Designing a nanobody against a YtkA-like domain

An isoleucine in a target loop offers a binder both a branched hydrocarbon side chain to lean on and a backbone to hydrogen-bond with. It belongs to a YtkA-like domain-containing protein from unclassified Candidatus Aminicenantes, and the binder is a 113-residue nanobody. No experiment stands behind the structures and outcomes described here; all are predictions.

Target sequence: MEIEVPGAGGKEVMKRAMAFLAAYCLLLGPASADKLELKKKAGEYEVGISIDRNPPVVGDNTLEVKITDAAGNPLENAKVLVNYYMPPMPRMAPMNYKEQAKFKKGRYVLEMSLIMAGPWIIILKITAGEKTTTAKFNFDAH

Starting nanobody: DVQLVESGGGLVQPGGSLRLSCAASESISSIKLMAWYRQGPGEQRELVAVIIRGDDTSYADSVKGRFTISRDNAKNMVYLLMSNLRPEDTAVYYCNRFTNAPWGQGTQVTVSS

In silico complex, binder last:
Amino acid sequence: MEIEVPGAGGKEVMKRAMAFLAAYCLLLGPASADKLELKKKAGEYEVGISIDRNPPVVGDNTLEVKITDAAGNPLENAKVLVNYYMPPMPRMAPMNYKEQAKFKKGRYVLEMSLIMAGPWIIILKITAGEKTTTAKFNFDAH
Amino acid sequence: DVQLVESGGGLVQPGGSLRLSCAASESISSIKLMAWYRQGPGEQRELVAVIIRGDDTSYADSVKGRFTISRDNAKNMVYLLMSNLRPEDTAVYYCNRFTNAPWGQGTQVTVSS
């Protein structure tokens, strides 16, 4: 947006406004929230996800899932199936992918390939022993 | 940056077959997702087929059962085998990873009697 004074010369005002915006963008660079973090309860678990881009981007994104039980201990030895998808669109291949996340150092990790911008849904299917629990998250990719 | 060059298009009669090729400028063995898109006259570009890794594929309903996406990491190639072609398949076909990556020139497929 151009600043206060509609100028005598529109092009000169535009150039100066663009310079100010560029400077402000540099000063306001990414804050401490460099990851997208979402958390909710699912059954007796607390389930958190972390995506290494905020907002998530078209391209490859790293998803980390942290699951803790009622006692606050990490849930280990679970199978975590990650289903991520966009709502289907007519005449296009479905963008619906399922992959088991790998357990690494207390977290379940998956590289998500987000093919296009827009709304994405994550459904986690967490299986520990004979018990299966699901958790749903959503976000927009940019 | 990986550059992708499409080839193998041409003029074919209804019911015919073509194999499209996508040559990558760099190794694709570490690239998880590859896709084919198409854009018909006056239409928006649409996602036709996706392959994730080497074996997880999906297709638009209009081409399911007729088109097969595949990749050959050793040859640095992605393919689209098209069979039983219809006039509605006429389009410029593009190979790409993600919708925000640079688009190549594409390869024209024309299905006409």

Numbering is sequential along each chain rather than by an antibody scheme. The isoleucine is the target's Ile115, contacted at the start by binder Leu33, Leu47, Phe98 and Thr99. Nearby, the target presents Tyr97, Glu99 and Ser113 on strands, and Val58, Gly59 and Arg91 through Met95 in loops. Every mutation is in the binder and is made on the running best, initially the starting nanobody.

What happens with tyrosine in place of Ile52 and asparagine in place of Ser58, both in CDR2? The design outperforms the start in silico. Tyr52 rests against target Tyr97, as the isoleucine did. Asn58 keeps serine's hydrogen bond to the backbone of target Pro94, packs against that proline and also bonds to the backbone of target Asn96. The amide's longer reach and the pairing of aromatic rings may both help. Both mutations enter the running best.

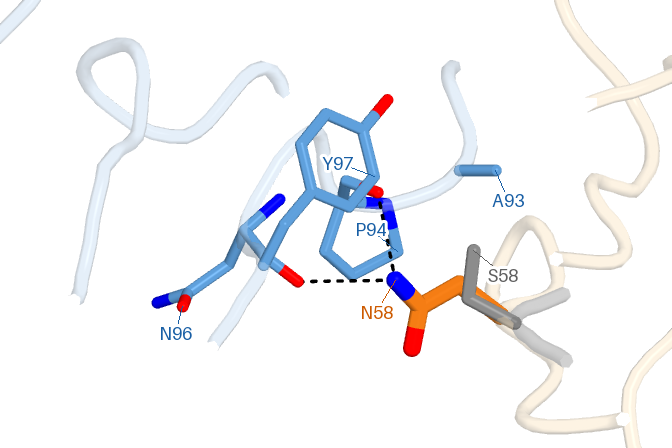
Asparagine in place of Ser58 near target Pro94 and Asn96, with the old side chain gray, the new one orange and target residues blue. Dashes in these pictures mark polar contacts in a single prediction; the text follows the consensus of the predictions, so the two can differ.

How does leucine in place of Lys32 in CDR1 fare alongside valine in place of Thr99 in CDR3? It comes out far behind in the prediction, with no reliable pose. Lys32 had formed a salt bridge with target Glu99 and a hydrogen bond to the backbone of target Glu111, while Thr99 bonded to the backbone of target Ile115. Neither new side chain can hydrogen-bond, and either loss could matter.

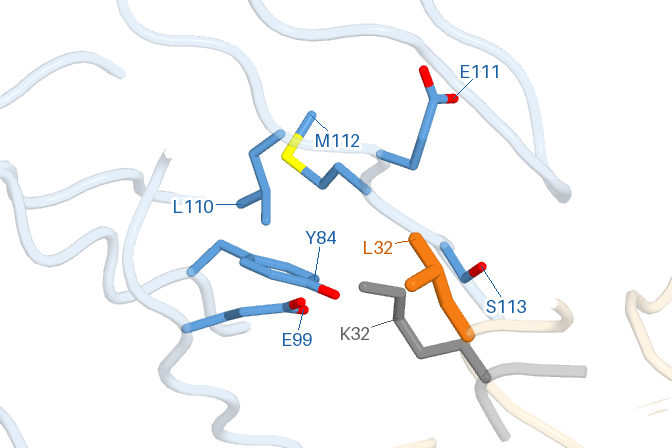
Leucine in place of Lys32, near target Glu99, Glu111 and Ser113.

What about isoleucine in place of Tyr52, with glycine in place of Phe98 in CDR3? The design underperforms in silico. Ile52 still meets target Tyr97 and adds Ser113. However, the Phe98 ring had covered target Val58, Gly59 and Ser113 through Ile115, whereas glycine only grazes Val58 and Gly59. The pose shifts, bringing CDR1 into hydrogen bonds with target Asp60 while framework Glu46 and Leu47 lose contacts with target Met92 and Ala93. Removing the ring plausibly unsettles the fit.

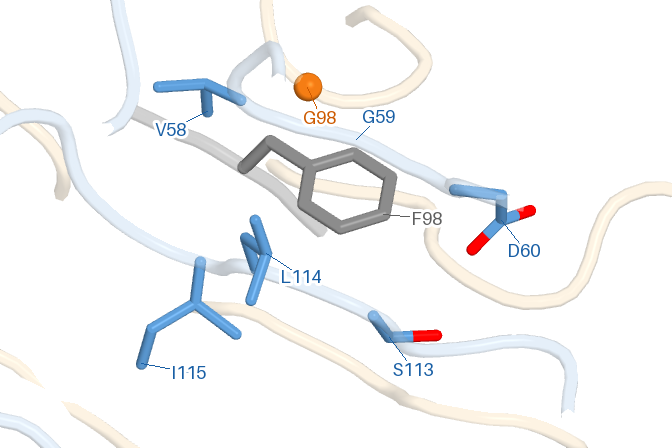
Glycine in place of Phe98, near target Val58, Gly59 and Ile115.

How does the binder respond to leucine in place of Val50 in CDR2 and aspartate in place of Asn100 in CDR3? It falls far behind in the prediction, and its placement becomes uncertain. Val50 had only brushed target Ala93 and Ile115, and Asn100 lay against target Val58. Leucine may crowd the interface, or aspartate's charge may sit poorly beside a nonpolar side chain.

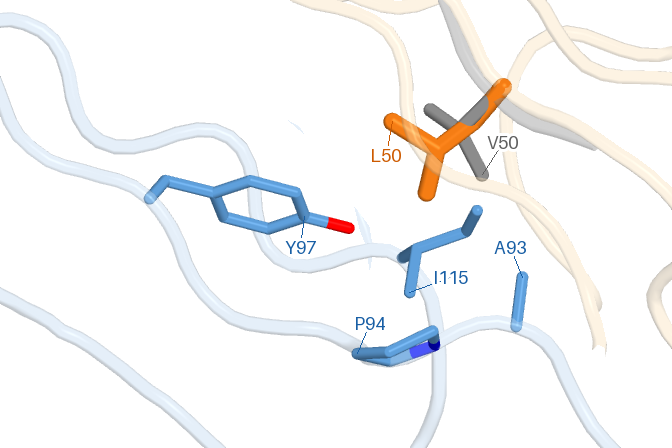
Leucine in place of Val50, overlaid on the earlier pose near target Ala93 and Ile115.

What follows from asparagine in place of Lys32 and tyrosine in place of Leu33, neighbors in CDR1? The design underperforms badly in silico and has no dependable pose. Asparagine cannot reproduce lysine's salt bridge to target Glu99. Leu33 had nestled against target Ser113 and Ile115, where a rigid tyrosine ring may be too large.

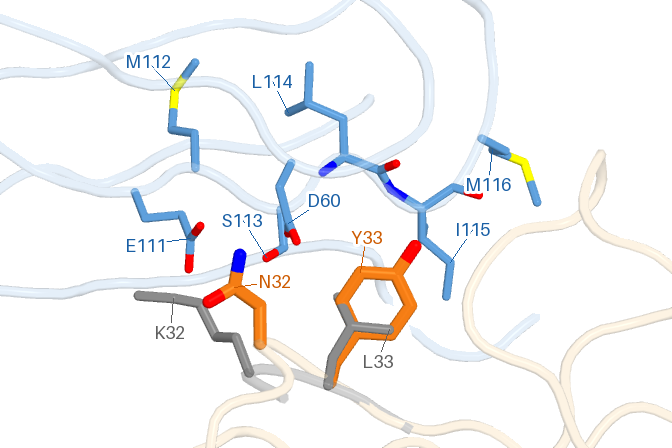
Asparagine in place of Lys32 and tyrosine in place of Leu33, overlaid on the earlier pose near target Glu111, Ser113 and Ile115.

Where does alanine in place of Asn58, with valine in place of Thr99, leave the design? It ends far behind in the prediction, without a trustworthy complex. Alanine lacks the amide that bonded to the backbone of target Pro94 and Asn96. Valine resembles threonine in shape but has no hydroxyl to offer the backbone of target Ile115. Both designs containing Val99 fare very poorly, which suggests a role for that hydroxyl without isolating it.

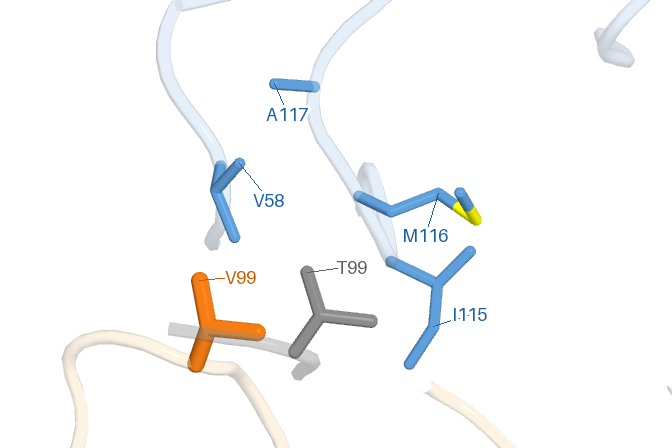
Valine in place of Thr99, near target Ile115 and Met116.

What is the effect of isoleucine in place of Tyr59 in CDR2 and tryptophan in place of Phe98? The design underperforms by a wide margin in silico, leaving its pose unresolved. Tyr59 had made only glancing contact with target Ala93 and Pro94. Tryptophan's larger rings may not fit where Phe98 sat between target Val58 and Ile115, though replacing Tyr59 could also disturb the binder's own structure.

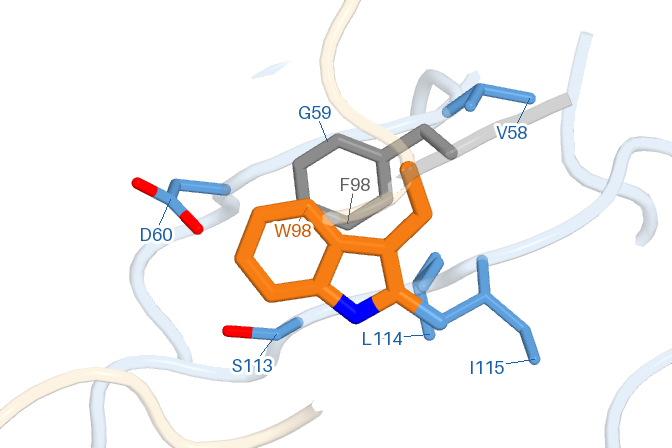
Tryptophan in place of Phe98, near target Val58, Gly59 and Ile115.

How do serine in place of Asn58 and histidine in place of Phe98 compare with the running best? They come out behind in the prediction. Serine holds the backbone of target Pro94 but no longer reaches Asn96. The smaller, more polar histidine ring keeps target Val58, Gly59 and Ile115 while losing Ser113 and Leu114. Binder Thr99 also gives up a hydrogen bond to target Ile115, so the interface thins around both mutations.

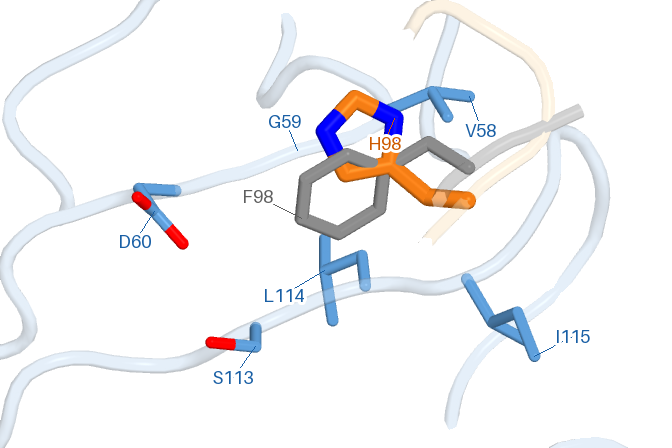
Histidine in place of Phe98, near target Val58, Ser113, Leu114 and Ile115.

What do arginine in place of Lys32 and lysine in place of Tyr52 bring? The design underperforms heavily in silico, and no clear pose emerges. Arginine retains the charge that paired with target Glu99, but its broad, flat tip has different geometric needs. Lys52 puts a flexible, charged chain where a ring met target Tyr97, which may be a poorer match.

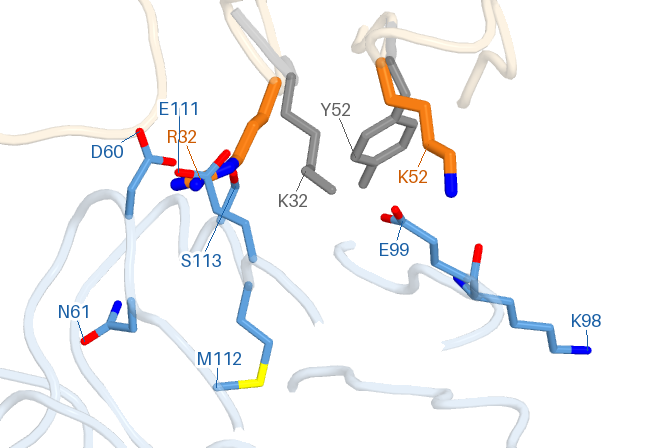
Arginine in place of Lys32 and lysine in place of Tyr52, overlaid on the earlier pose near target Glu99 and Glu111.

And arginine in place of Lys32 with tyrosine in place of Asn58? This design lands far behind in the prediction, its position on the target in doubt. Tyrosine is probably too bulky to repeat asparagine's bonds to target Pro94 and Asn96. Together, the Arg32 designs show that keeping a positive charge there does not by itself secure the modelled pose.

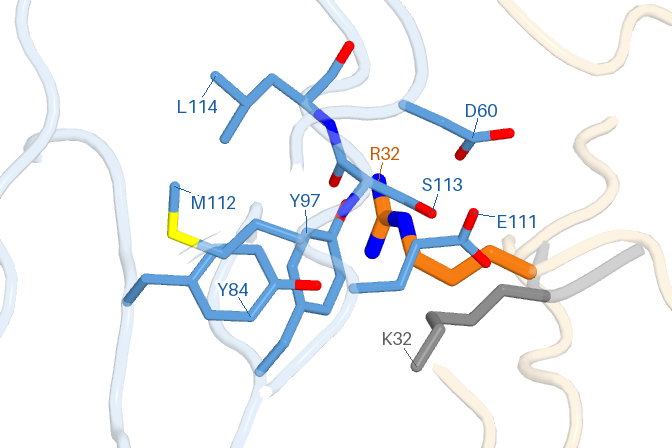
Arginine in place of Lys32, overlaid on the earlier pose near target Tyr97, Glu111 and Ser113.

What comes of arginine in place of Leu33 and phenylalanine in place of Tyr59? The design underperforms severely in silico, with no settled pose. Phe59 merely drops a hydroxyl from a residue that hardly met the target. Arginine seems the likelier cause, since it brings a long, charged side chain to leucine's spot against target Ser113 and the nonpolar Ile115.

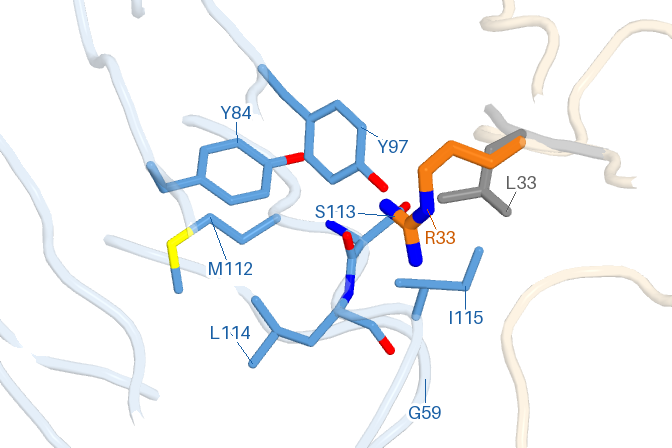
Arginine in place of Leu33, overlaid on the earlier pose near target Ser113 and Ile115.

How does valine in place of Asn58 combine with isoleucine in place of Phe98? The pair comes out far behind in the prediction and yields no credible pose. Valine's side chain cannot bond to the backbone of target Pro94 or Asn96. Isoleucine is hydrophobic, but its branched shape may not reproduce the flat ring's coverage of target Val58, Gly59 and Ile115.

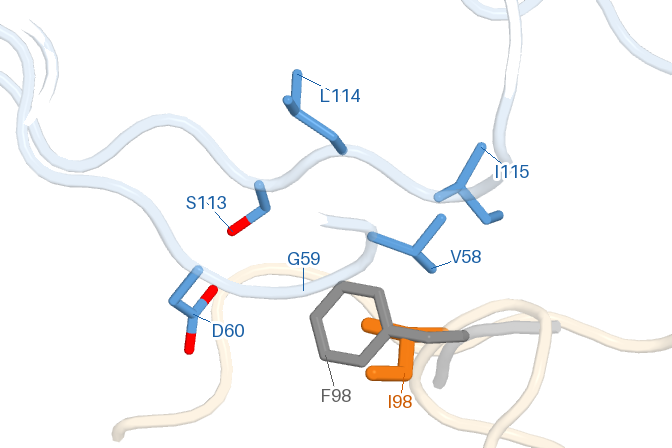
Isoleucine in place of Phe98, overlaid on the earlier pose near target Val58, Gly59 and Ile115.

What happens with valine in place of Leu33 and aspartate in place of Tyr59? In silico the design greatly underperforms, and its pose is unreliable. The shorter valine may fall short of target Ser113 and Ile115. Aspartate trades a ring for a charge near target Ala93 and Pro94, where the slight earlier contact explains little.

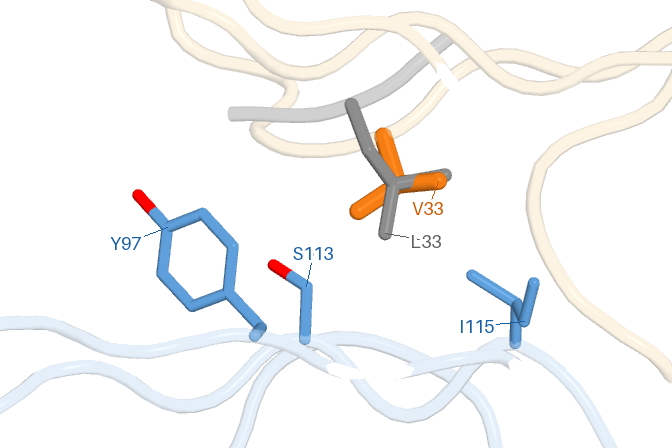
Valine in place of Leu33, near target Ser113 and Ile115.

What about valine in place of Ile31 in CDR1, with histidine in place of Phe98? The prediction puts it far behind, with no well-defined pose. Ile31 had no persistent contact with the target, and histidine gave a milder setback when paired with Ser58. The contacts do not explain the difference, although Ile31 might help shape CDR1 from within.

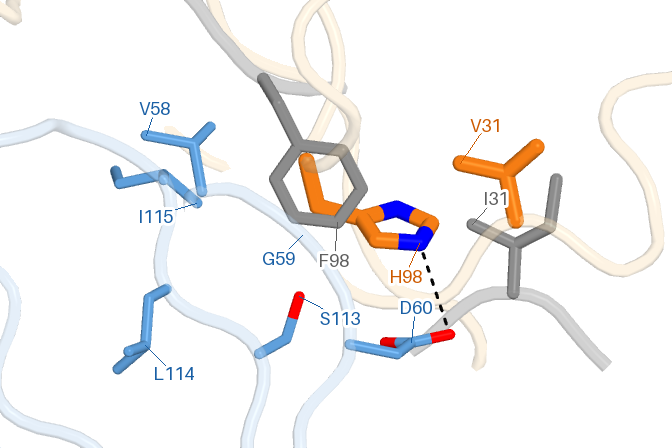
Histidine in place of Phe98 and valine in place of Ile31, with target Val58, Gly59 and Ile115 drawn.

How do isoleucine in place of Leu33 and asparagine in place of Arg53 in CDR2 fare? They underperform sharply in silico, leaving the complex uncertain. Isoleucine matches leucine's size but branches closer to the backbone, which may spoil the fit against target Ser113 and Ile115. Arg53, salt-bridged to target Glu99 at the start, only skims it in the running best, though its charge may still help.

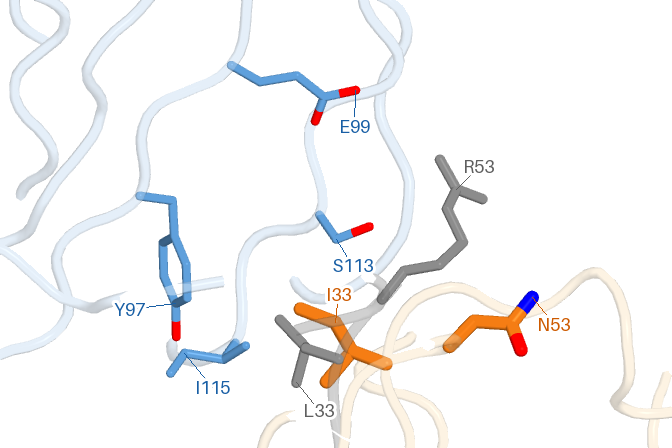
Isoleucine in place of Leu33 and asparagine in place of Arg53, near target Glu99, Ser113 and Ile115.

What results from aspartate in place of Ala35 in CDR1 and tryptophan in place of Phe98? The design comes out far behind in the prediction, lacking a convincing pose. Ala35 had lightly touched target Ile115, so aspartate could bury a charge beside that hydrocarbon. Tryptophan again risks crowding the space occupied by Phe98.

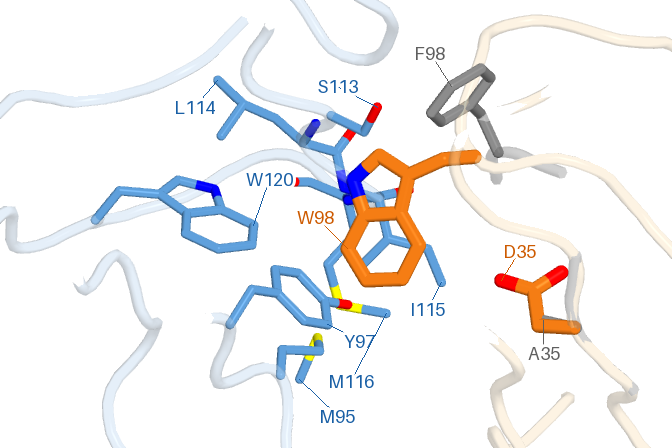
Tryptophan in place of Phe98 and aspartate in place of Ala35, overlaid on the earlier pose near target Ile115 and Met116.

How does leucine in place of Lys32 fare with asparagine in place of Gly54 in CDR2? The design outperforms the running best in silico. Leucine gives up the salt bridge to target Glu99 and the hydrogen bond to Glu111, keeps contact with Ser113 and settles against Tyr97. Asn54 also meets target Tyr97, where glycine had no lasting contact. Binder Val50 now packs against target Ile115 as Leu47 releases it. Fuller coverage of the tyrosine may outweigh the lost polar bonds, though neither mutation is tested alone. Leucine is evidently tolerated here, which casts more suspicion on its earlier partner, Val99. Both mutations are kept.

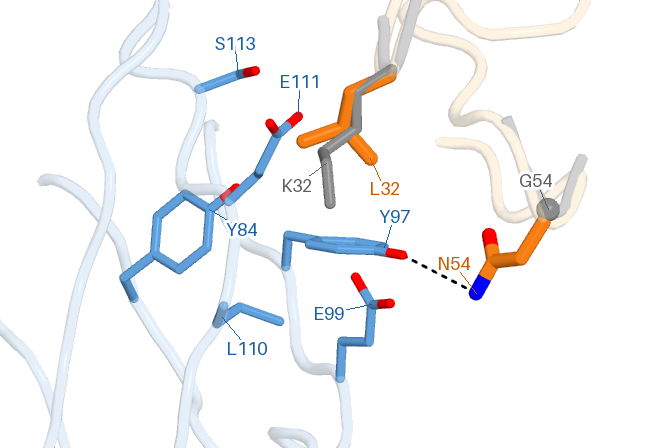
Leucine in place of Lys32 and asparagine in place of Gly54, near target Tyr97, Glu99 and Ser113.

This design, carrying Leu32, Tyr52, Asn54 and Asn58, is the best overall. It comes out far ahead of the start in the prediction, and its interface is modelled with confidence.

Final nanobody: DVQLVESGGGLVQPGGSLRLSCAASESISSILLMAWYRQGPGEQRELVAVIYRNDDTNYADSVKGRFTISRDNAKNMVYLLMSNLRPEDTAVYYCNRFTNAPWGQGTQVTVSS

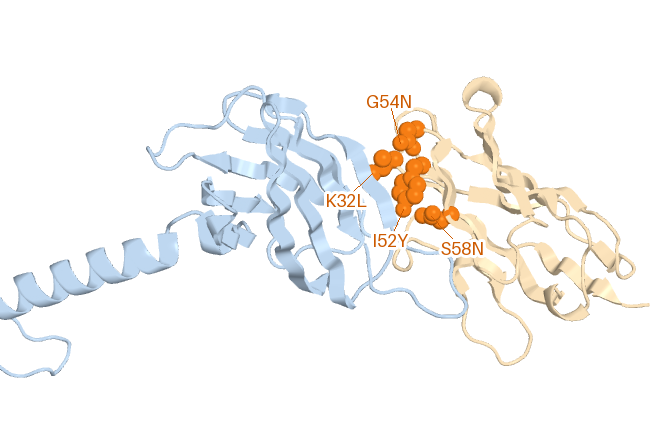
The final complex, with the target pale blue, the binder pale orange and side chains that differ from the start as orange spheres.

The predictions favor a binder that surrounds target Tyr97 with leucine at 32, tyrosine at 52 and asparagine at 54, and they do not require a salt bridge to target Glu99. Around target Ser113 and Ile115, they favor Leu33 and Val50, with the flat, nonpolar Phe98 reaching across to target Val58 and Gly59. The exposed target backbone suits small polar side chains: Asn58 for Pro94 and Asn96, and Thr99 for Ile115. Framework Glu46, Leu47 and Ala60 hold the target loop from Arg91 to Met95.

Because the mutations come in pairs, the cautions rest on patterns. The predictions discourage replacing binder Leu33, Tyr59 or Phe98, even with close relatives, and removing the hydrogen-bonding groups at 58 and 99. They also weigh against adding charge or excess bulk beside the target's nonpolar Val58 and Ile115.